# Nanobody mutations at the interface with ferrous iron transport protein A

Target, ferrous iron transport protein A from the PVC group: MTTVHHSHQTHHPAPHHAGVPLTHTRPGQRIRVIAVDAGHALVARLCALGLTPGITAEVVAVGAGPVVLNVMGSRIVLGHGMADQVRVRLAPVASPAR

Starting nanobody, numbered sequentially along the chain: QVQLQESGGGLVQAGGSLRLSCAASGGTSSIKANGWFRQAPGKEREFVAASFLSSGSPYYADSVRGRFTISRDNAKNTVYLEMNSLKPEDTAVYYCAADRSAKFGIMVLDGFDFWGQGTQVTVSS

Predicted starting complex, target first:
Amino acid sequence: MTTVHHSHQTHHPAPHHAGVPLTHTRPGQRIRVIAVDAGHALVARLCALGLTPGITAEVVAVGAGPVVLNVMGSRIVLGHGMADQVRVRLAPVASPAR
Amino acid sequence: QVQLQESGGGLVQAGGSLRLSCAASGGTSSIKANGWFRQAPGKEREFVAASFLSSGSPYYADSVRGRFTISRDNAKNTVYLEMNSLKPEDTAVYYCAADRSAKFGIMVLDGFDFWGQGTQVTVSS
Repeated sequence: MTTVHHSHQTHHPAPHHAGVPLTHTRPGQRIRVIAVDAGHALVARLCALGLTPGITAEVVAVGAGPVVLNVMGSRIVLGHGMADQVRVRLAPVASPAR
Repeated sequence: QVQLQESGGGLVQAGGSLRLSCAASGGTSSIKANGWFRQAPGKEREFVAASFLSSGSPYYADSVRGRFTISRDNAKNTVYLEMNSLKPEDTAVYYCAADRSAKFGIMVLDGFDFWGQGTQVTVSS
């Protein structure tokens, strides 16, 4: 969705199977980026840091504002507003018995 | 080139407070984020605190959250670290750092561009 209205309903067609905003993750979770709902410049920045769709990262911290990721050994801090624009899928959890 | 100079370090008793300052000069309009790091003898340098200039939302290491505060005076191109409730384990050389690649609310903690020389903080028990 490229146009945002100031709707009092705030309903948007969230992909029912496309994951969650990065801000809804917890430390220790592994995530895979599935979409970046943001402008071209943010997408280019994330790609330059190795956060392309399909790449797995670890959530290091989810603060009151920022989210911190470990991407291939680099710690990347995303401000809250930016982290909300990154949609991720939680990596499948291996069987607890394993 | 951006140049950073820390000051305000010293000796303080446990439970005490210090305020570190980091003055920046040279090309400072390119700075997008500031950070503080520290290195104790025999240990790797570790992250302490960082803040975006644009959003002002700071991020702290767990070991200092609630005790340390990062802030900035843009008119003076100076970043501060207020350290309260100091503990002996806070003893370290503290480094100021600045980053110009932290765009769009994204910064890389392992890739800050500019570093100060460091200032010693010693907390006695």

All structures and binding outcomes described here are computed predictions rather than measurements.

## CDR3 along the target strand and neighboring positions

The first design combines P58->A, G105->E and D110->N. In the starting binder, P58 grazes target P66, G105 makes a backbone hydrogen bond with target G79, and D110 forms a salt bridge with target R75 and a hydrogen bond to its backbone. The combination is computed to be favorable and becomes the parent sequence. A58 and E105 keep the earlier contacts, while N110 only brushes target S74 and R75. The salt bridge thus appears dispensable, though the contacts do not explain the gain.

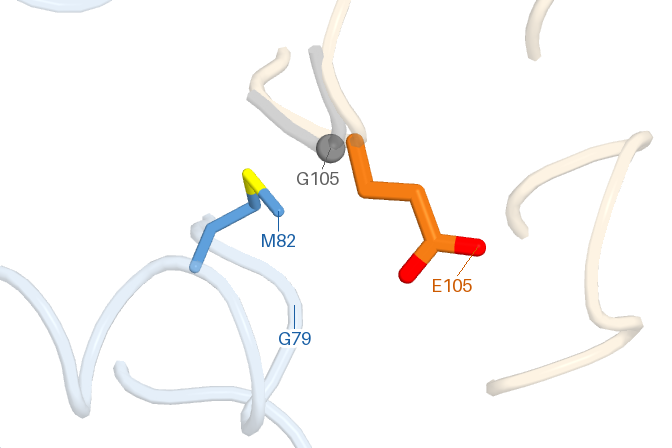
G105->E near target G79 and M82, with the old side chain gray, the new one orange and target residues blue. Dashes in these pictures mark polar contacts in a single prediction; the text goes by what most predictions agree on, which may be fewer bonds.

Next come S101->N and L109->I. The backbone of binder S101 hydrogen-bonds to target R45, while L109 pairs with the backbone of target R75 and lies against R75 and V77. Predicted binding is essentially unchanged, and the parent sequence stays. Both new residues preserve these contacts, and binder Y59 gains a hydrogen bond to target R75. The exchanges are probably tolerated because the hydrogen bonds at both positions use the binder's main chain.

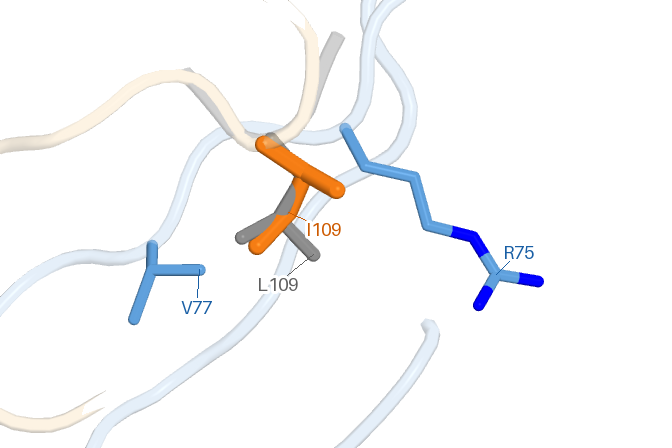
L109->I beside target R75 and V77.

L53->V in CDR2 is paired with K103->P in CDR3. L53 has no persistent target contact, and K103 only skims target R45. This design is a better predicted binder, and both mutations are carried forward. Neither new residue holds a contact, and the backbone hydrogen bond from binder S101 to target R45 disappears. Proline may stiffen the loop, or removing a positive charge near an arginine may help, but neither mutation is tested alone.

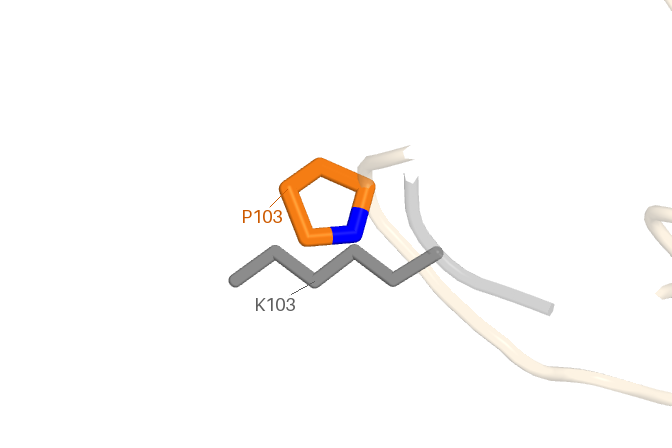
K103->P, with no target residue close enough to be drawn.

## The helix face and the CDR2 contact patch

One design joins Y59->W with I106->L. Binder Y59 rests on A61 and V68 in the target's strands, and I106 meets helical target L46. The modelled interface deteriorates sharply. No reliable binding mode emerges, so the new contacts are unknown. The larger ring or the shifted aliphatic branch could disturb the fit.

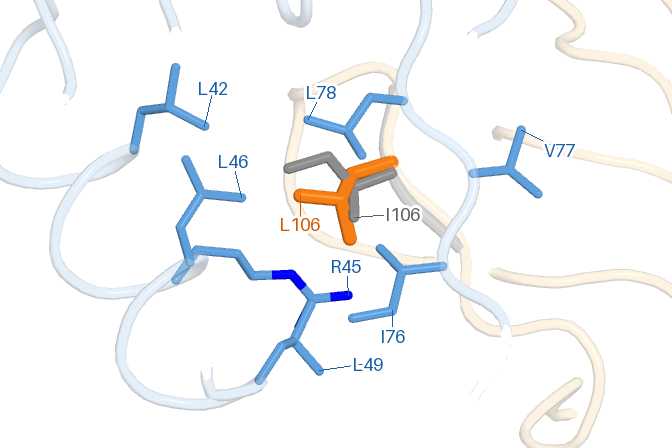
I106->L among target L42, R45, L46, L49 and V77.

Returning to the same parent sequence, I106->L is combined with S57->R. Binder S57 sits against P66 in a target loop, and I106 against target L46. By the model, this design is far less likely to bind and is also set aside. Its placement is uncertain. The shared leucine comes under suspicion, although a long, charged arginine could also crowd target P66.

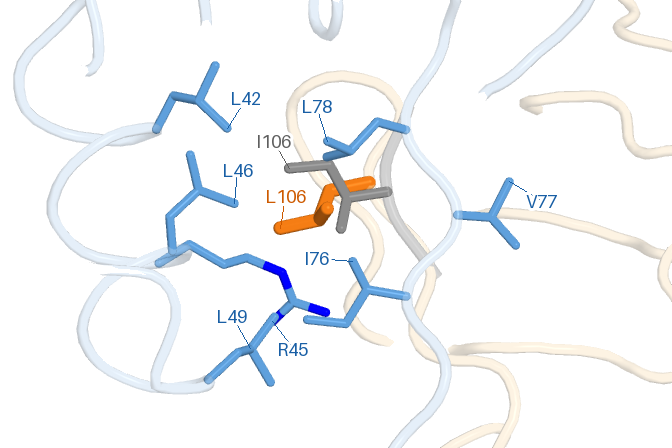
I106->L with target L42, L46, L49, I76 and L78.

I106->L and V108->W together alter the binder residues that contact target L46 and L49, respectively. The pair is predicted to weaken binding greatly and is not kept. The nanobody has no well-defined position on the target. Tryptophan may be too large for the space that valine occupies beside the helix, but its effect cannot be separated from that of L106.

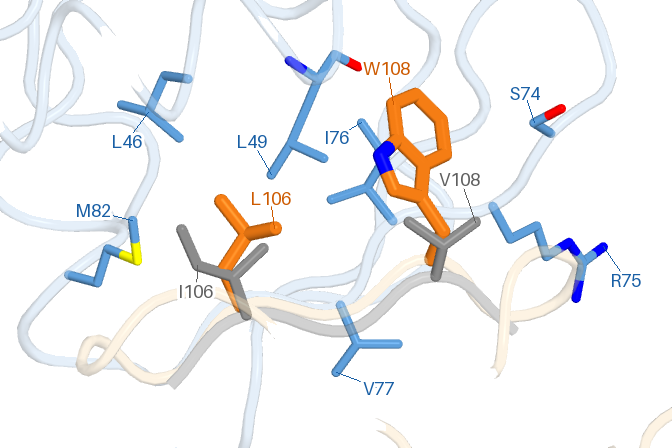
V108->W and I106->L near target L46, L49, R75, I76 and V77.

## The flanks of the interface

Y59->Q and N110->K change the binder's ring on target A61 and V68 and its light contact with target S74. The result is a much poorer predicted binder, so the parent sequence stands. No dependable complex is obtained. Glutamine gives up an aromatic surface suited to small hydrophobic residues, and lysine may bring an unwelcome positive charge near target R75.

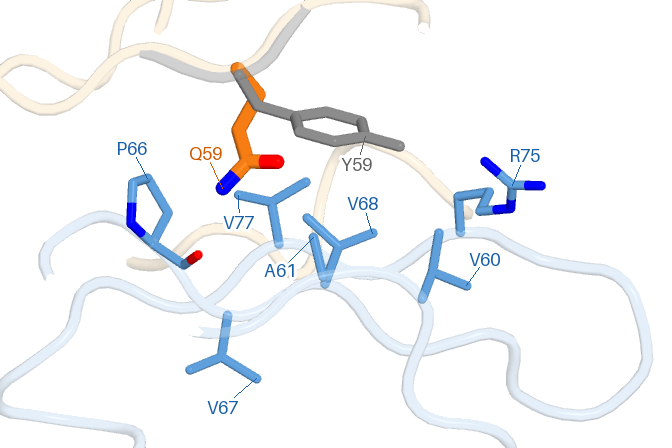
Y59->Q overlaid on the parent pose, near target A61, P66, V68 and V77.

The following design carries S101->D and N110->P. In the parent sequence, S101 hydrogen-bonds to target R45 and N110 grazes target S74. These mutations are computed to be unfavorable and are dropped. D101 makes only marginal contact with R45 despite its complementary charge, and P110 has no lasting contact, although binder I106 now reaches target L78. The lost hydrogen bond or proline's constraint on the backbone may be responsible.

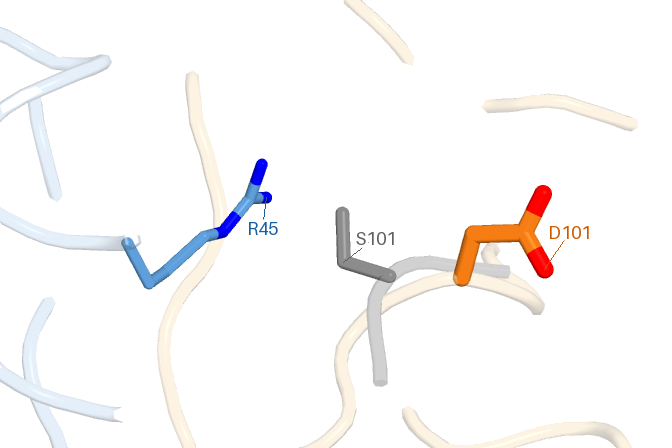
S101->D beside target R45.

A58->T accompanies F104->Y. Binder A58 lightly touches target P66, whereas F104 nestles among the helical target residues A41, L42, R45 and M82. Binding is predicted to weaken markedly, and the parent sequence is retained. T58 still grazes P66, and Y104 keeps A41, L42 and M82 but loses R45. An added hydroxyl may suit this largely nonpolar site poorly, though threonine could also contribute.

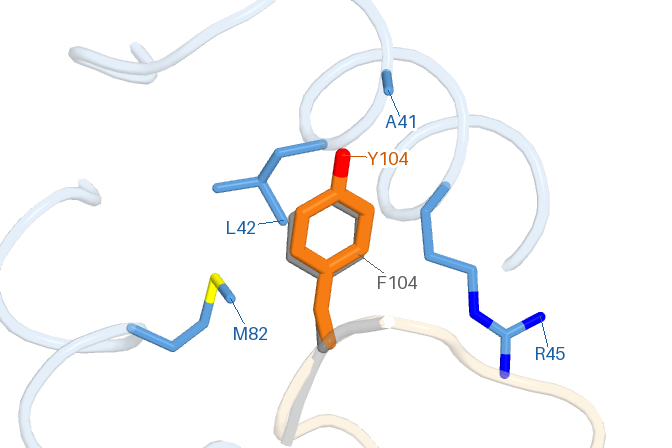
F104->Y among target A41, L42, R45 and M82.

## The CDR3 strand and surrounding loops

A58->L and V108->L enlarge two binder side chains, one skimming target P66 and the other seated against target L49. The model makes this design much less likely to bind, and it is discarded. Its orientation on the target is unresolved. As with tryptophan, leucine at 108 may exceed the available room, although position 58 may also prefer a small residue.

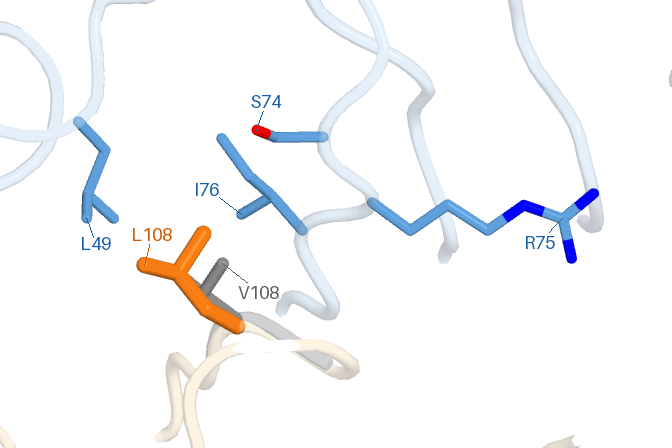
V108->L near target L49, S74, R75 and I76.

In another design, M107->V is combined with N110->L. Binder M107 pairs with the backbone of target V77 and covers its side chain, while N110 brushes target S74. The pair is computed to be strongly unfavorable and is not adopted. There is no trustworthy pose to inspect. Valine may be too short to cover V77, or leucine may be poorly suited to the polar edge around S74.

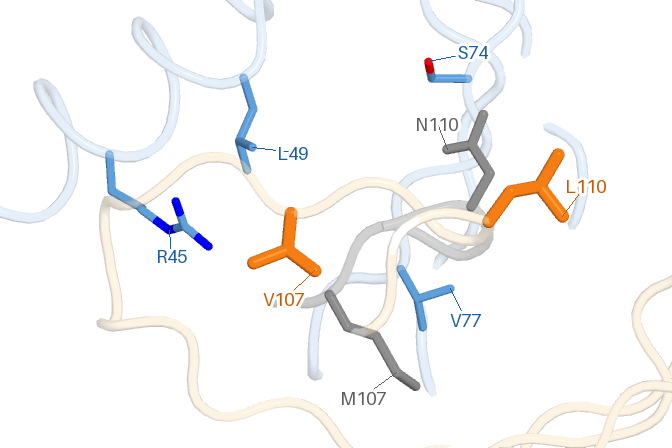
M107->V and N110->L overlaid on the parent pose, with target R45, L49, S74 and V77.

I106->L is also tried with L109->W. Binder I106 contacts target L46, and L109 hydrogen-bonds to the backbone of target R75 while leaning on R75 and V77. The modelled interface deteriorates severely, leaving the parent sequence in place. The complex is again poorly defined. Tryptophan could crowd the strand, but similar losses with varied partner mutations suggest that L106 is a liability, perhaps because the site needs isoleucine's β-branched shape.

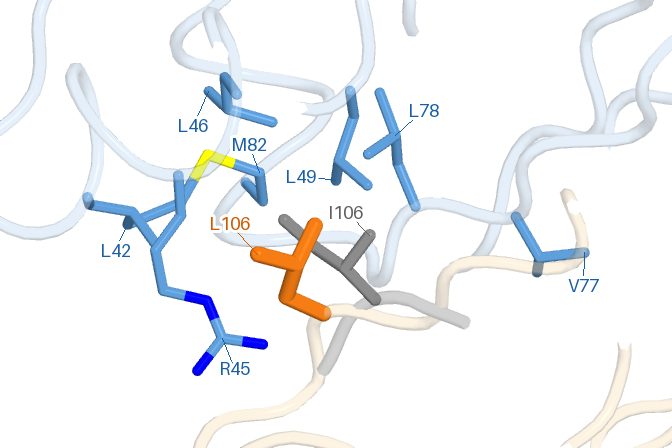
I106->L among target L42, L46, L49, L78 and M82.

Y59->F removes the hydroxyl from the binder ring on target A61 and V68, and N110->I replaces the amide beside target S74. This design is a far poorer predicted binder and goes no further. No convincing binding mode appears. The hydroxyl may matter, or isoleucine may share leucine's possible mismatch with the polar edge.

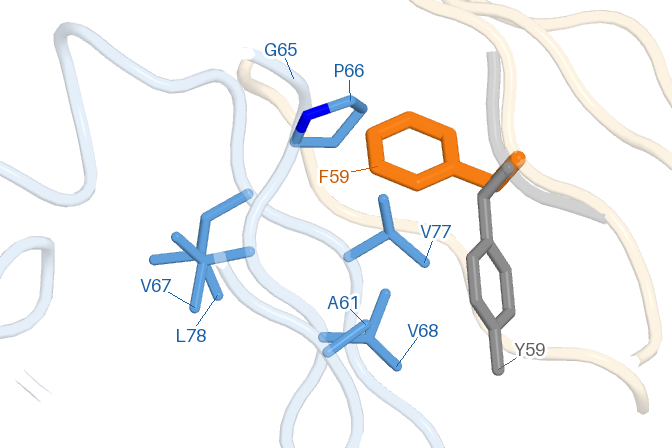
Y59->F overlaid on the parent pose, near target A61, P66, V68 and V77.

K32->N in CDR1 is introduced with M107->Y. Binder K32 makes no consistent target contact, while M107 meets target V77 through both backbone and side chain. The mutations are predicted to strengthen binding, and the design becomes the parent sequence. N32 remains without a stable contact, Y107 preserves both interactions with V77, and binder L109 no longer lies against V77. A broad ring may cover that valine better than methionine or valine does, although an indirect contribution from N32 is possible.

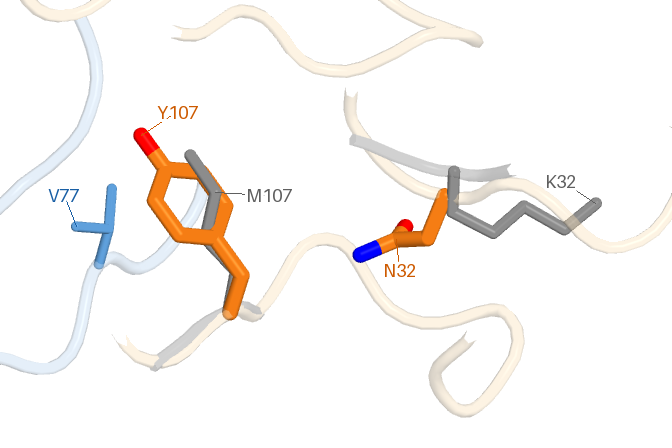
M107->Y and K32->N, shown with target V77.

## CDR2 over the target's strands and loops

F52->Y and S57->Y place tyrosines at two CDR2 positions. Binder F52 lies across target V77, L78 and G79, and S57 now just reaches target G65 and P66. By the model, binding becomes far less likely, so neither mutation is kept. The nanobody cannot be placed reliably. A hydroxyl at 52 may intrude on a close nonpolar fit, or a ring at 57 may collide with the target loop.

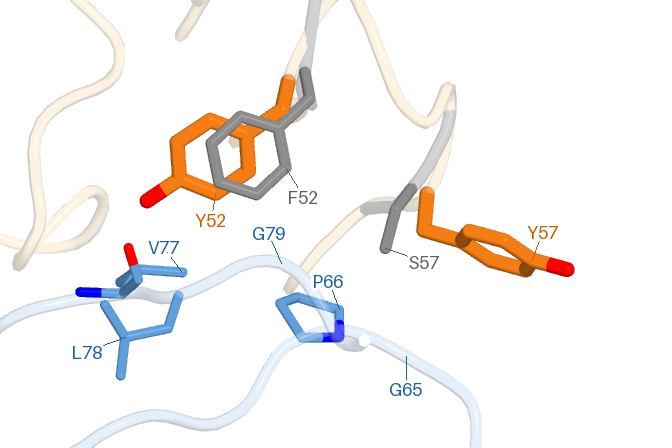
F52->Y and S57->Y overlaid on the parent pose, near target G65, P66, V77, L78 and G79.

F52->T and Y59->I remove the binder's rings from target V77, L78 and G79 and from target V68, respectively. The design is computed to be highly unfavorable and is not carried forward. T52 has no sustained contact, while I59 meets target P66, V68 and V77. Binder I106 also gains target M82, and L109 regains target V77. These additions do not compensate, plausibly because threonine is too small to replace the phenyl ring.

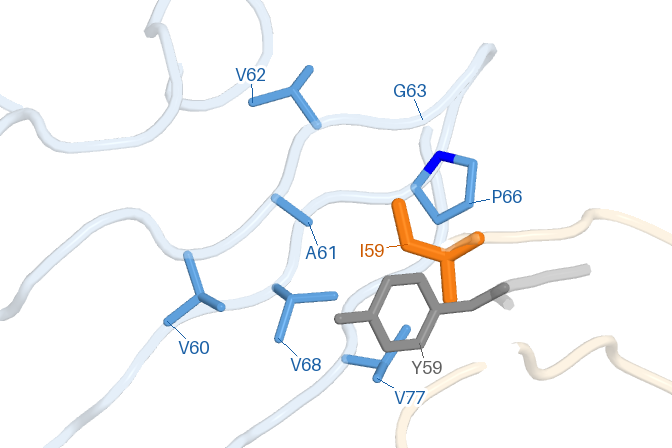
Y59->I near target A61, P66, V68 and V77.

## What the predictions favor

The best design carries K32->N, L53->V, P58->A, K103->P, G105->E, M107->Y and D110->N. It is a far better predicted binder than the starting nanobody, and its interface is modelled with confidence.

Final sequence: QVQLQESGGGLVQAGGSLRLSCAASGGTSSINANGWFRQAPGKEREFVAASFVSSGSAYYADSVRGRFTISRDNAKNTVYLEMNSLKPEDTAVYYCAADRSAPFEIYVLNGFDFWGQGTQVTVSS

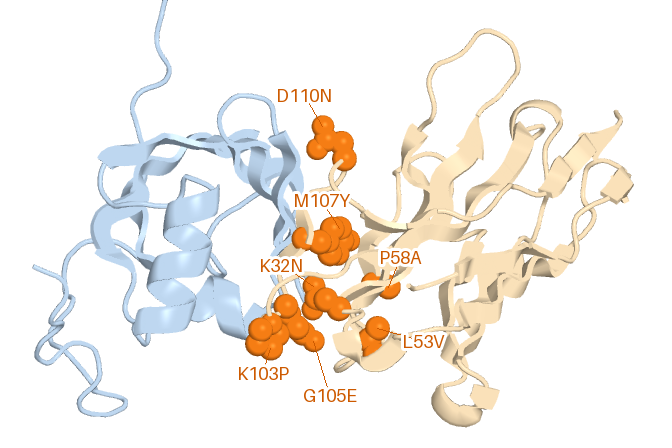
The final complex, with the target pale blue, the binder pale orange and side chains that differ from the start shown as orange spheres.

The predictions favor a CDR3 that runs along the target's strand and adjoining loop, with the backbones of binder positions 105, 107 and 109 bonded to target G79, V77 and R75. These positions accept some variation: glycine or glutamate at 105, methionine or tyrosine at 107, and leucine or isoleucine at 109.

The side chains facing the target's helices appear more constrained. The model favors phenylalanine at 104 against target A41, L42, R45 and M82, isoleucine at 106 against L46, and valine at 108 against L49. A small, neutral hydrogen-bonding residue at 101 suits target R45. In CDR2, it favors phenylalanine at 52 over target V77, L78 and G79, tyrosine at 59 on V68, and small residues at 57 and 58. Asparagine serves at 110 without a salt bridge to target R75.

The predictions argue against leucine at 106, extra bulk at 108, tyrosine in place of either interface phenylalanine, loss of the ring at 52, replacement of Y59, and lysine, proline or aliphatic residues at 110. Because every mutation is tested in combination, these individual preferences remain inferences.